# Design review: a minibinder against ribosomal protein uL10

The target is large ribosomal subunit protein uL10 from Halorhodospira halophila. The site runs along its largely hydrophobic C-terminal helices and extends onto a neighbouring patch of strands and loops.

Target sequence: MGLSLEQKKAMVQEVAAVAQEALTAVSAEYRGLTAGEMDQLRAQAREQGVYLRVVKNTLARRAVAGTEFECMTEGFYGPLLLAFSQDDPGAAARLVRDFRKKNESLVVRNVAFGGTLYGPEHLDRLASLPTRDEALSKLMATMRAPVQKLATTTNEVPGKLVRTLAAVRDAKEAA

The binder has 64 residues, arranged as two helices joined by a loop.

Starting sequence: SPLEAILEKYYRRIGMGIINAIMKAFKASLLRKGYSKAERRRLSRQLYSTLMIAAKAEARKLEQ

This is the structural model for those sequences.
């Protein structure tokens, strides 16, 4: 017996909430994966903070309707796997790219971002985006010069602002 | 471009905590040095705008 009506509504709402907050999405065919390989993929998704779900096509269409990922609907057929990146736009693509190095049976269908559907050739582009920690480090480095310049103008602030940047970085790494 | 827009959203999201912490420290420093309320507002808006521009510029580097 499949899901009850209430269970189907809850799944659609759950996926819809994720789709509304996500930056990018990847759709893939899971038909060629063994149960063990699927378990590995799910474990890696949990470790990397990727929302990963096998979703029936009709429920997936309802879930993404009205979101930036509605464009993905034309790729919803057969055994469908969805992966959403909520915080790190490259996370889902990176998960899939890295998993495929050992498990080429996972077939990428589409990637989606910015309201537009792309083919599987765009996977590597998203997968190569900096991780959260790399992006944080680059942003702090980029912000250092304008902070120093303004501090020189006011003749008072550089050490504290630099220490504040370091403290925020250290707190995020400790968490 | 769609990728640039996503990168701008991403850098804004991860950078907002950093920007807020910098602004808090900066405002506290201006207060301790005796800057007037008007001067603190002006300098704070200037720094905030510069930090937001820097975040946007970083996103654009990744597009290239």
């Amino acid at each position: 017996m499949g899901l009850s009506l209430e269970q189907k509504k809850a799944m659609v709402q759950e996926v819809a909430a994720v789709a509304q907050e996500a930056l990018t999405a990847v759709s893939a065919e899971y038909r060629g994966l063994t149960a063990g390989e699927m378990d590995q993929l799910r474990a890696q998704a949990r470790e990397q903070g990727v929302y990963l779900r096998v979703v029936k096509n009709t429920l997936a269409r309802r879930a993404v309707a009205g979101t930036e990922f509605e464009c993905m609907t034309e790729g919803f057929y057969g055994p469908l796997l969805l992966a959403f990146s909520q915080d790190d736009p490259g996370a889902a693509a990176r998960l899939v790219r890295d998993f495929r190095k050992k498990n080429e049976s996972l077939v990428v269908r589409n990637v989606a971002f910015g309201g537009t559907l792309y083919g599987p050739e765009h996977l590597d582009r998203l997968a190569s985006l900096p991780t959260r920690d790399e992006a944080l480090s680059k942003l702090m480095a980029t912000m250092r010069a304008p902070v120093q310049k303004l501090a020189t103008t006011t003749n008072e602030v550089p050490g504290k602002l630099v220490r504040t940047l370091a403290a925020v970085r250290d707190a995020k790494e400790a968490a | 471009s769609p990728l640039e827009a996503i990168l701008e959203k991403y850098y804004r999201r991860i950078g907002m905590g950093i920007i807020n912490a910098i602004m808090k420290a900066f405002k506290a420093s201006l207060l301790r040095k005796g800057y007037s309320k008007a001067e603190r507002r002006r300098l704070s808006r200037q720094l905030y705008s510069t930090l937001m521009i820097a975040a946007k510029a970083e996103a654009r580097k990744l597009e290239q």

Every structure and effect on binding here is a prediction model's estimate, presumably sensible but never measured. Each step makes one change to the incumbent, the best design up to that point.

## 1. E58Q

E58, on the binder's second helix, rests against target K138 and hydrogen-bonds to T142. Removing its charge with E58Q makes no clear difference to the prediction, and the start remains the incumbent. Glutamine keeps both interactions, which suggests that neither needs a negative charge.

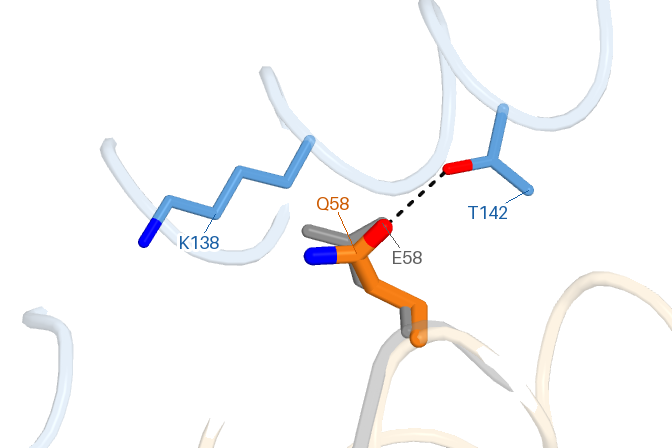
E58Q is shown with the old side chain in gray, the new one in orange, and target residues K138 and T142 in blue. Here and below, any dashes link polar atoms that lie close in one sampled model; some don't hold up in repeat predictions, and the text doesn't count them.

## 2. K9L

K9L puts leucine in place of a first-helix lysine that touches L23 on a target strand. The variant comes out level and is not kept. Leucine finds no lasting partner, but binder R13 now reaches target L23, perhaps making up for the loss.

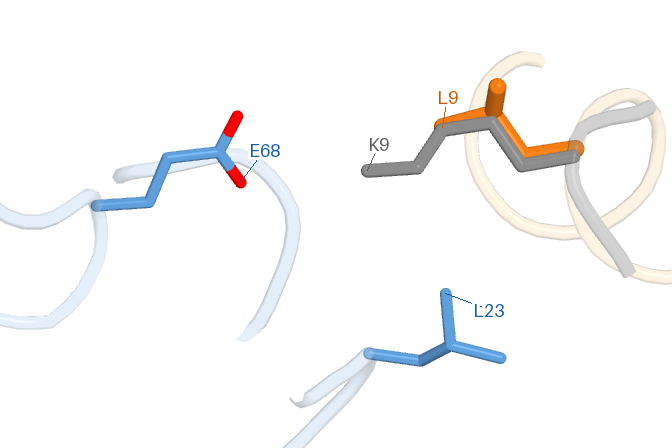
K9L is shown with target L23 and E68.

## 3. I22V

I22V shortens a first-helix side chain that sits against target V147 and L165. By the score it is about equal to the incumbent, which stays. Valine holds on to L165 and loses V147, so that one contact appears dispensable.

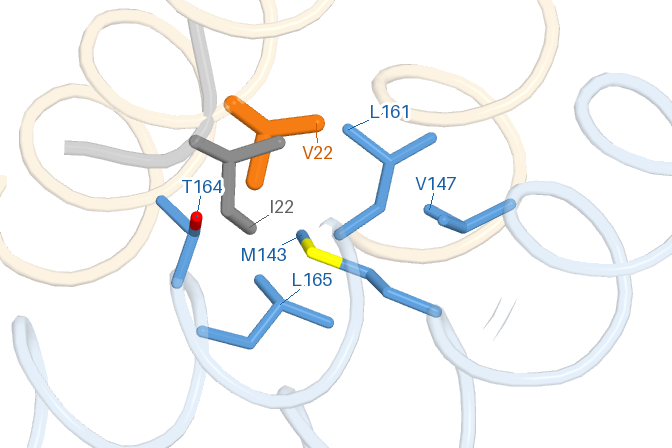
I22V appears among target M143, V147, L161, T164 and L165.

## 4. I14R

I14, on the first helix, lies against target R132, L136 and L139, and I14R makes it long and positively charged. This change is expected to hurt and is dropped. The binder can no longer be placed with confidence, so there are no new contacts to interpret. A plausible cause is that arginine brings a charge between two leucines and near another arginine.

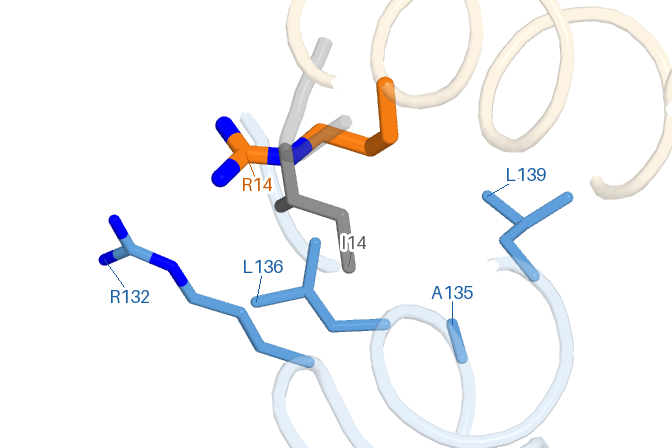
I14R is drawn with target R132, A135, L136 and L139.

## 5. L3G

L3G removes a side chain near the binder's N-terminus that touches target F113 and R125. The prediction hardly moves, and leucine stays. The glycine backbone hydrogen-bonds to R125, while binder P2 gains target H122, binder I6 trades F113 for Y118 and H122, and binder Y10 loses D88. These gains and losses may roughly cancel.

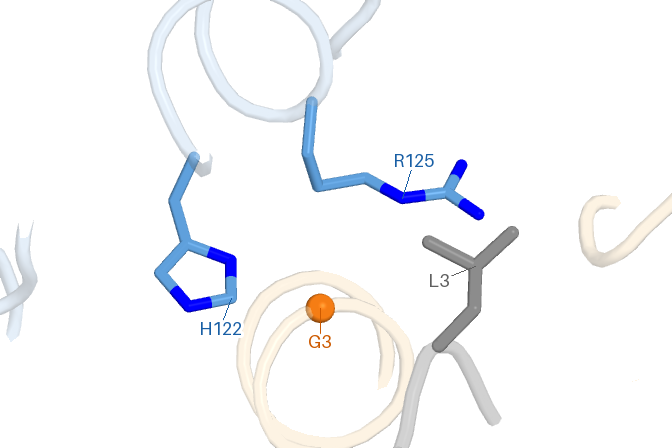
L3G is shown near target H122 and R125, with the old binder laid onto the new pose.

## 6. A55M

A55, on the second helix, only grazes target L139 and M143. Lengthened by A55M, the design comes out ahead in the prediction and becomes the incumbent. Methionine settles against both residues, probably filling hydrophobic space that alanine leaves open. Elsewhere, binder I6 gains target P89, binder Y35 gains T154, and binder K33 hydrogen-bonds to the backbone of N155.

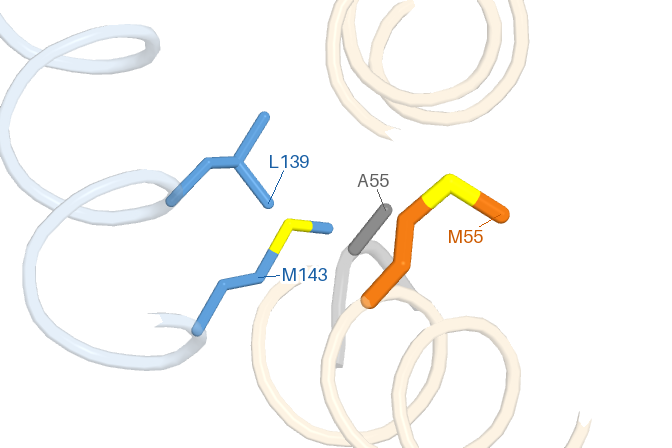
A55M is shown beside target L139 and M143.

## 7. E63A

E63A trims a glutamate at the end of the second helix that has no consistent contact with the target. The result is superior by the score, so E63A is carried forward with A55M.

The backbone of A63 now hydrogen-bonds to target R125. The first helix also adjusts: binder L3, L7 and Y10 gain target Y118, F113 and L23 respectively, while I6 leaves L23 and P89, and Y10 leaves D87. Since the new bond uses no side-chain atom of alanine, the benefit may be indirect, with a small, helix-friendly residue letting this end of the binder seat differently.

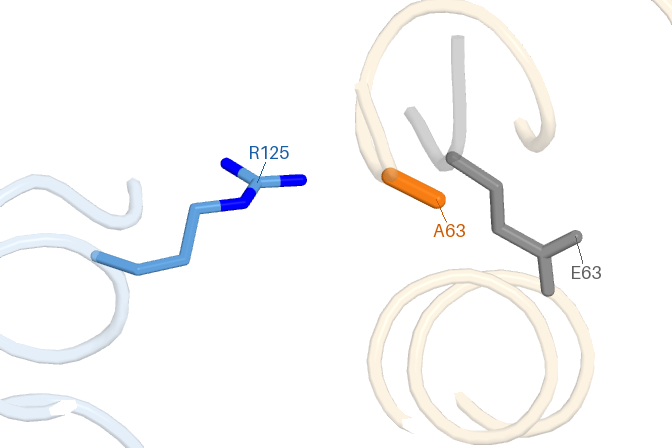
E63A is drawn with target R125.

## 8. I6D

In the incumbent, I6 on the first helix touches target F113 and G114. I6D exchanges this hydrophobic residue for a short acidic one. The change is expected to help, and it joins A55M and E63A in the incumbent.

Aspartate still meets F113 and adds hydrogen bonds to target T116 and Y118. The backbones of binder P2 and L3 also bond to Y118, and that of binder L62 to R125. The likely explanation is that the target's strand patch offers hydroxyl groups, which a carboxylate can engage and isoleucine cannot.

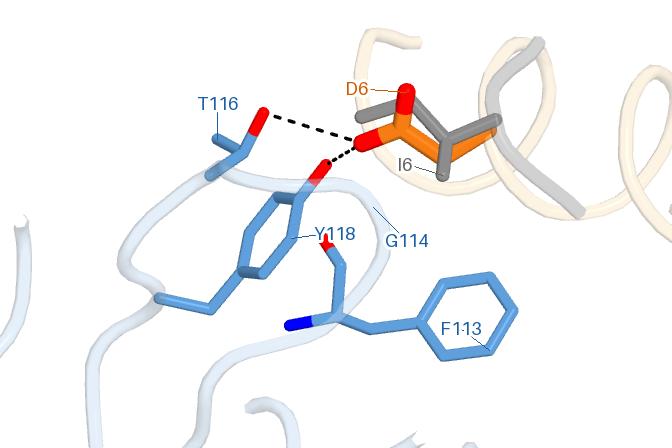
I6D appears with target F113, G114, T116 and Y118.

## 9. A21L

A21L enlarges a first-helix alanine that touches target V168. It is expected neither to help nor to hurt, and is set aside. Leucine reaches only the same valine, so its extra bulk seems to find little use. Farther away, binder P2 adds a contact with target Y118.

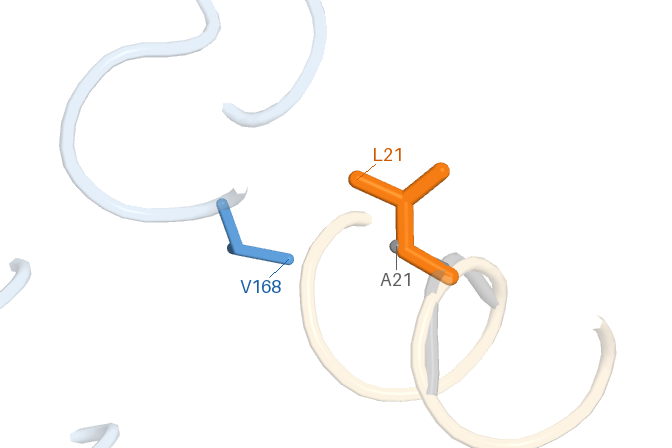
A21L is shown next to target V168.

## 10. Y10L

Y10, on the first helix, spans target L23, P89 and F113. Y10L replaces its ring with a smaller branched chain. The variant comes out behind in the prediction, so tyrosine stays. Leucine keeps P89 and F113 but misses L23, and binder A25 loses target T164. The broad ring probably covers this patch in a way that leucine cannot.

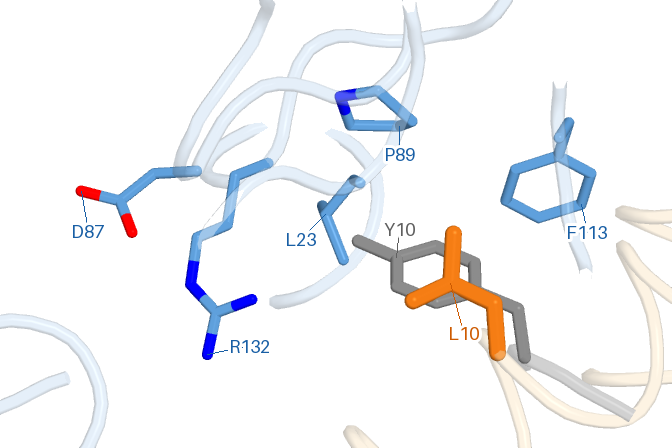
Y10L is drawn among target L23, D87, P89, F113 and R132.

## 11. P2V

P2V alters the start of the first helix, where the proline backbone hydrogen-bonds to target Y118. The two designs are on a par by the score, and the incumbent stands. Valine preserves the bond and also leans on Y118. A bond made through the backbone presumably depends little on which of these side chains is present.

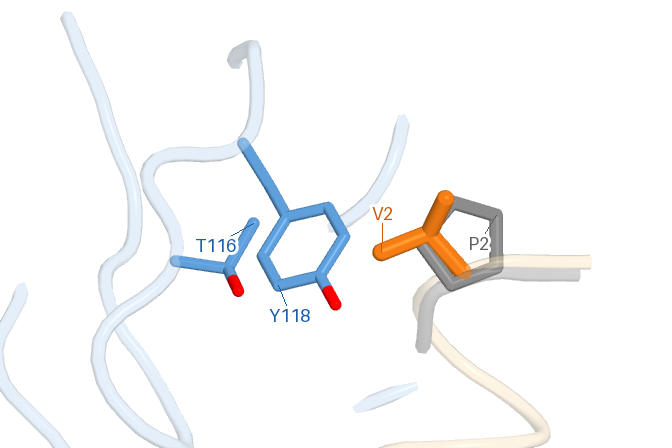
P2V is shown with target T116 and Y118.

## 12. Y35F

Y35, in the binder's loop, now just brushes target T154. Deleting its hydroxyl with Y35F leaves the prediction about where it was, and the change is not adopted. Phenylalanine makes fuller contact with T154, but neither that contact nor the hydroxyl seems to count for much.

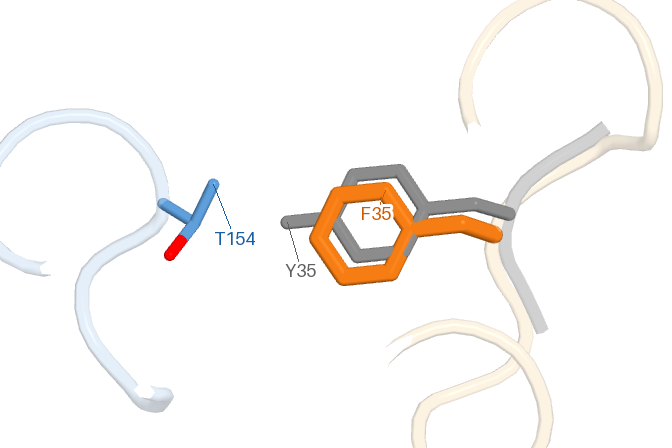
Y35F appears beside target T154.

## 13. E58W

Binder E58 now lies along target K138, L139 and T142, and E58W puts a large, rigid ring there. The variant is far inferior by the score and is rejected.

Tryptophan contacts target A135, L136 and L139 and hydrogen-bonds to the backbone of A135. Binder M55 gains L139 and binder L62 gains P130, but on the first helix Y11, I14 and I18 lose target A135, L139 and M143 respectively. The ring appears to intrude on surface used by the first helix, at a cost its own contacts do not repay.

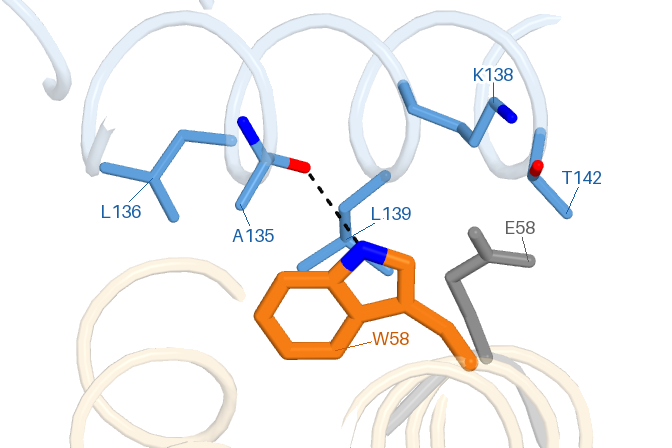
E58W is drawn with target A135, L136, K138, L139 and T142.

## 14. A25T

A25T adds a branch and a hydroxyl to a first-helix residue facing target T164. It comes out even with the incumbent, so alanine remains. Threonine keeps the contact and forms a hydrogen bond to T164. That gain may be offset by the cost of shedding water or by threonine's poorer fit to a helix.

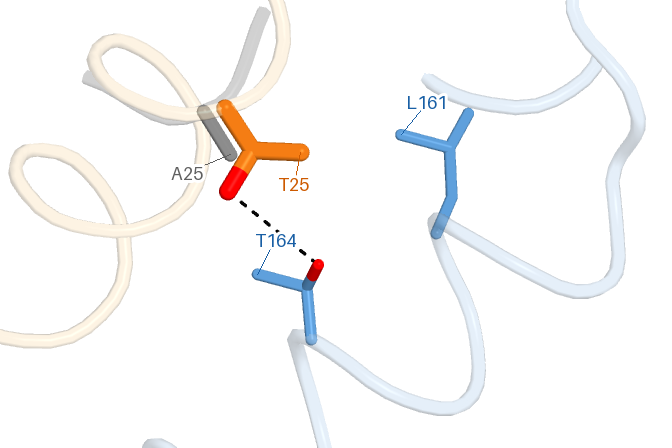
A25T is shown near target L161 and T164.

## 15. I22L

At this step, binder I22 touches target M143, V147 and L165. I22L moves the branch point of the side chain, with no appreciable effect expected, and isoleucine is retained. Leucine meets the same residues. Together with I22V, this suggests that the patch accepts several aliphatic shapes.

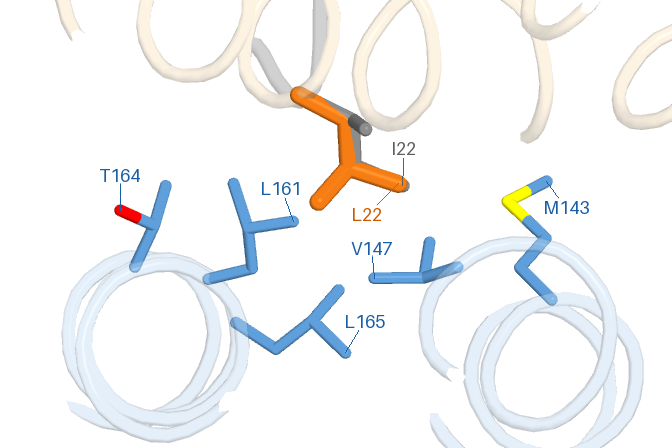
I22L appears among target M143, V147, L161, T164 and L165.

## 16. A21Q

A21Q places a longer, polar side chain where binder A21 meets target V168. The score does not separate it from the incumbent, which carries on. Glutamine, like alanine and leucine, touches only V168, as would fit a tolerant position at the edge of the interface.

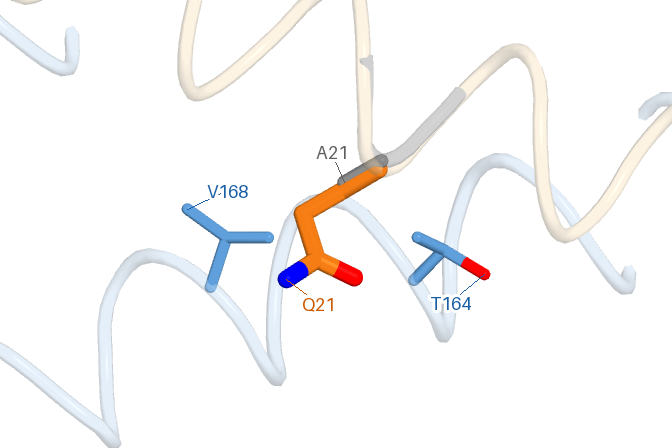
A21Q is drawn beside target T164 and V168.

## 17. L62R

L62, late in the second helix, rests on target K138 and L139 while its backbone bonds to R125. L62R gives it a positive charge. The design comes out far behind in the prediction and is discarded. Arginine keeps the backbone bond and the K138 contact but loses L139, while binder D6 picks up target G114. Repulsion from K138 and the lost hydrophobic contact probably both contribute.

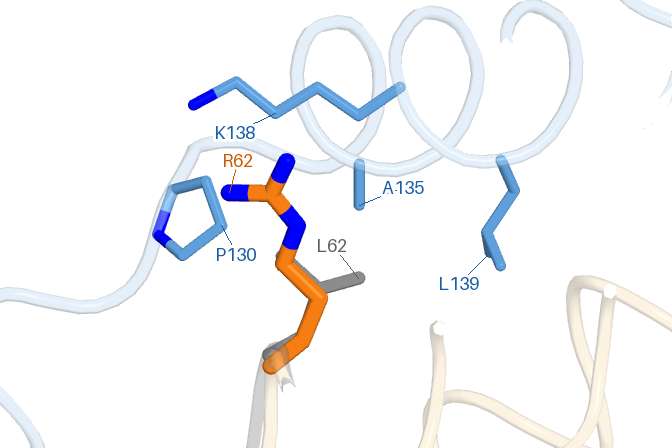
L62R is shown with target P130, A135, K138 and L139.

## 18. E58K

E58K reverses the charge of the binder glutamate lying along target K138, L139 and T142. The predicted outcome is essentially unchanged, and glutamate stays. Lysine keeps all of these contacts. With glutamine also tolerated and tryptophan strongly disfavored, a slim, flexible shape seems to matter more here than charge.

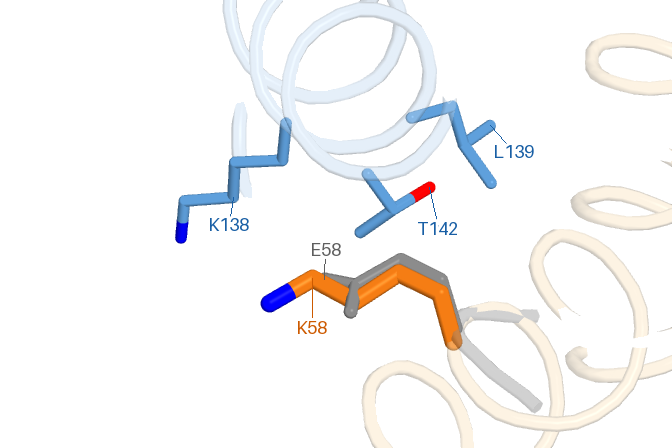
E58K appears with target K138, L139 and T142.

## 19. L43P

L43P introduces proline early in the second helix, where leucine makes only glancing contact with target L150 and T154. The variant roughly ties with the incumbent by the score and is not kept. Proline skims the same residues. It usually disrupts helices, and the contacts do not explain why it escapes a penalty here.

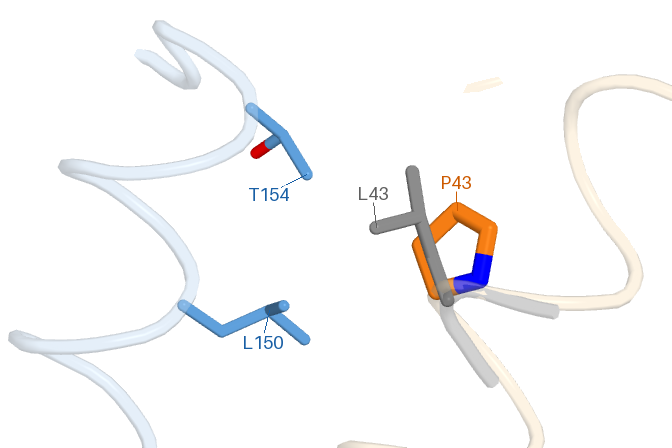
L43P is drawn near target L150 and T154.

## The resulting design

The best design overall is the incumbent from step 8, carrying I6D, A55M and E63A. It comes out far ahead of the start in the prediction, and its interface is modelled with confidence.

Final sequence: SPLEADLEKYYRRIGMGIINAIMKAFKASLLRKGYSKAERRRLSRQLYSTLMIAMKAEARKLAQ

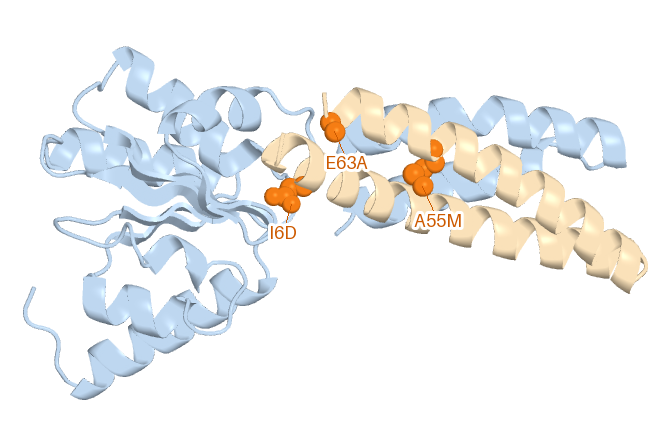
The whole final complex is shown with the target in pale blue, the binder in pale orange, and the side chains changed by I6D, A55M and E63A as orange spheres.

## What this target wants from a binder

The predictions favor a continuous hydrophobic face against the target's helices. Binder I14, I18, I19, L51, M55 and L62 cover the surface formed by target L136, L139, M140 and M143. Binder I22, F26 and L47 continue the face over target V147, L150, L161 and L165. Of these positions, 14 and 62 fare better with an aliphatic residue than with arginine, 55 prefers methionine to alanine, and 22 accepts isoleucine, valine or leucine. The others are supported by modelled contacts alone.

At the strand patch, the predictions favor tyrosine over leucine at binder position 10, and aspartate at 6 to pair with target T116 and Y118. Near target R125, alanine is preferred to glutamate at binder position 63. The changes tried at binder positions 2, 3, 9, 21, 25, 35 and 43 make little difference, even when they add a contact.

The predictions argue against arginine at binder positions 14 and 62, where hydrophobic surface adjoins target R132 and K138. They also argue against a bulky ring at 58, where a flexible side chain of either charge, or none, appears to leave room for the first helix.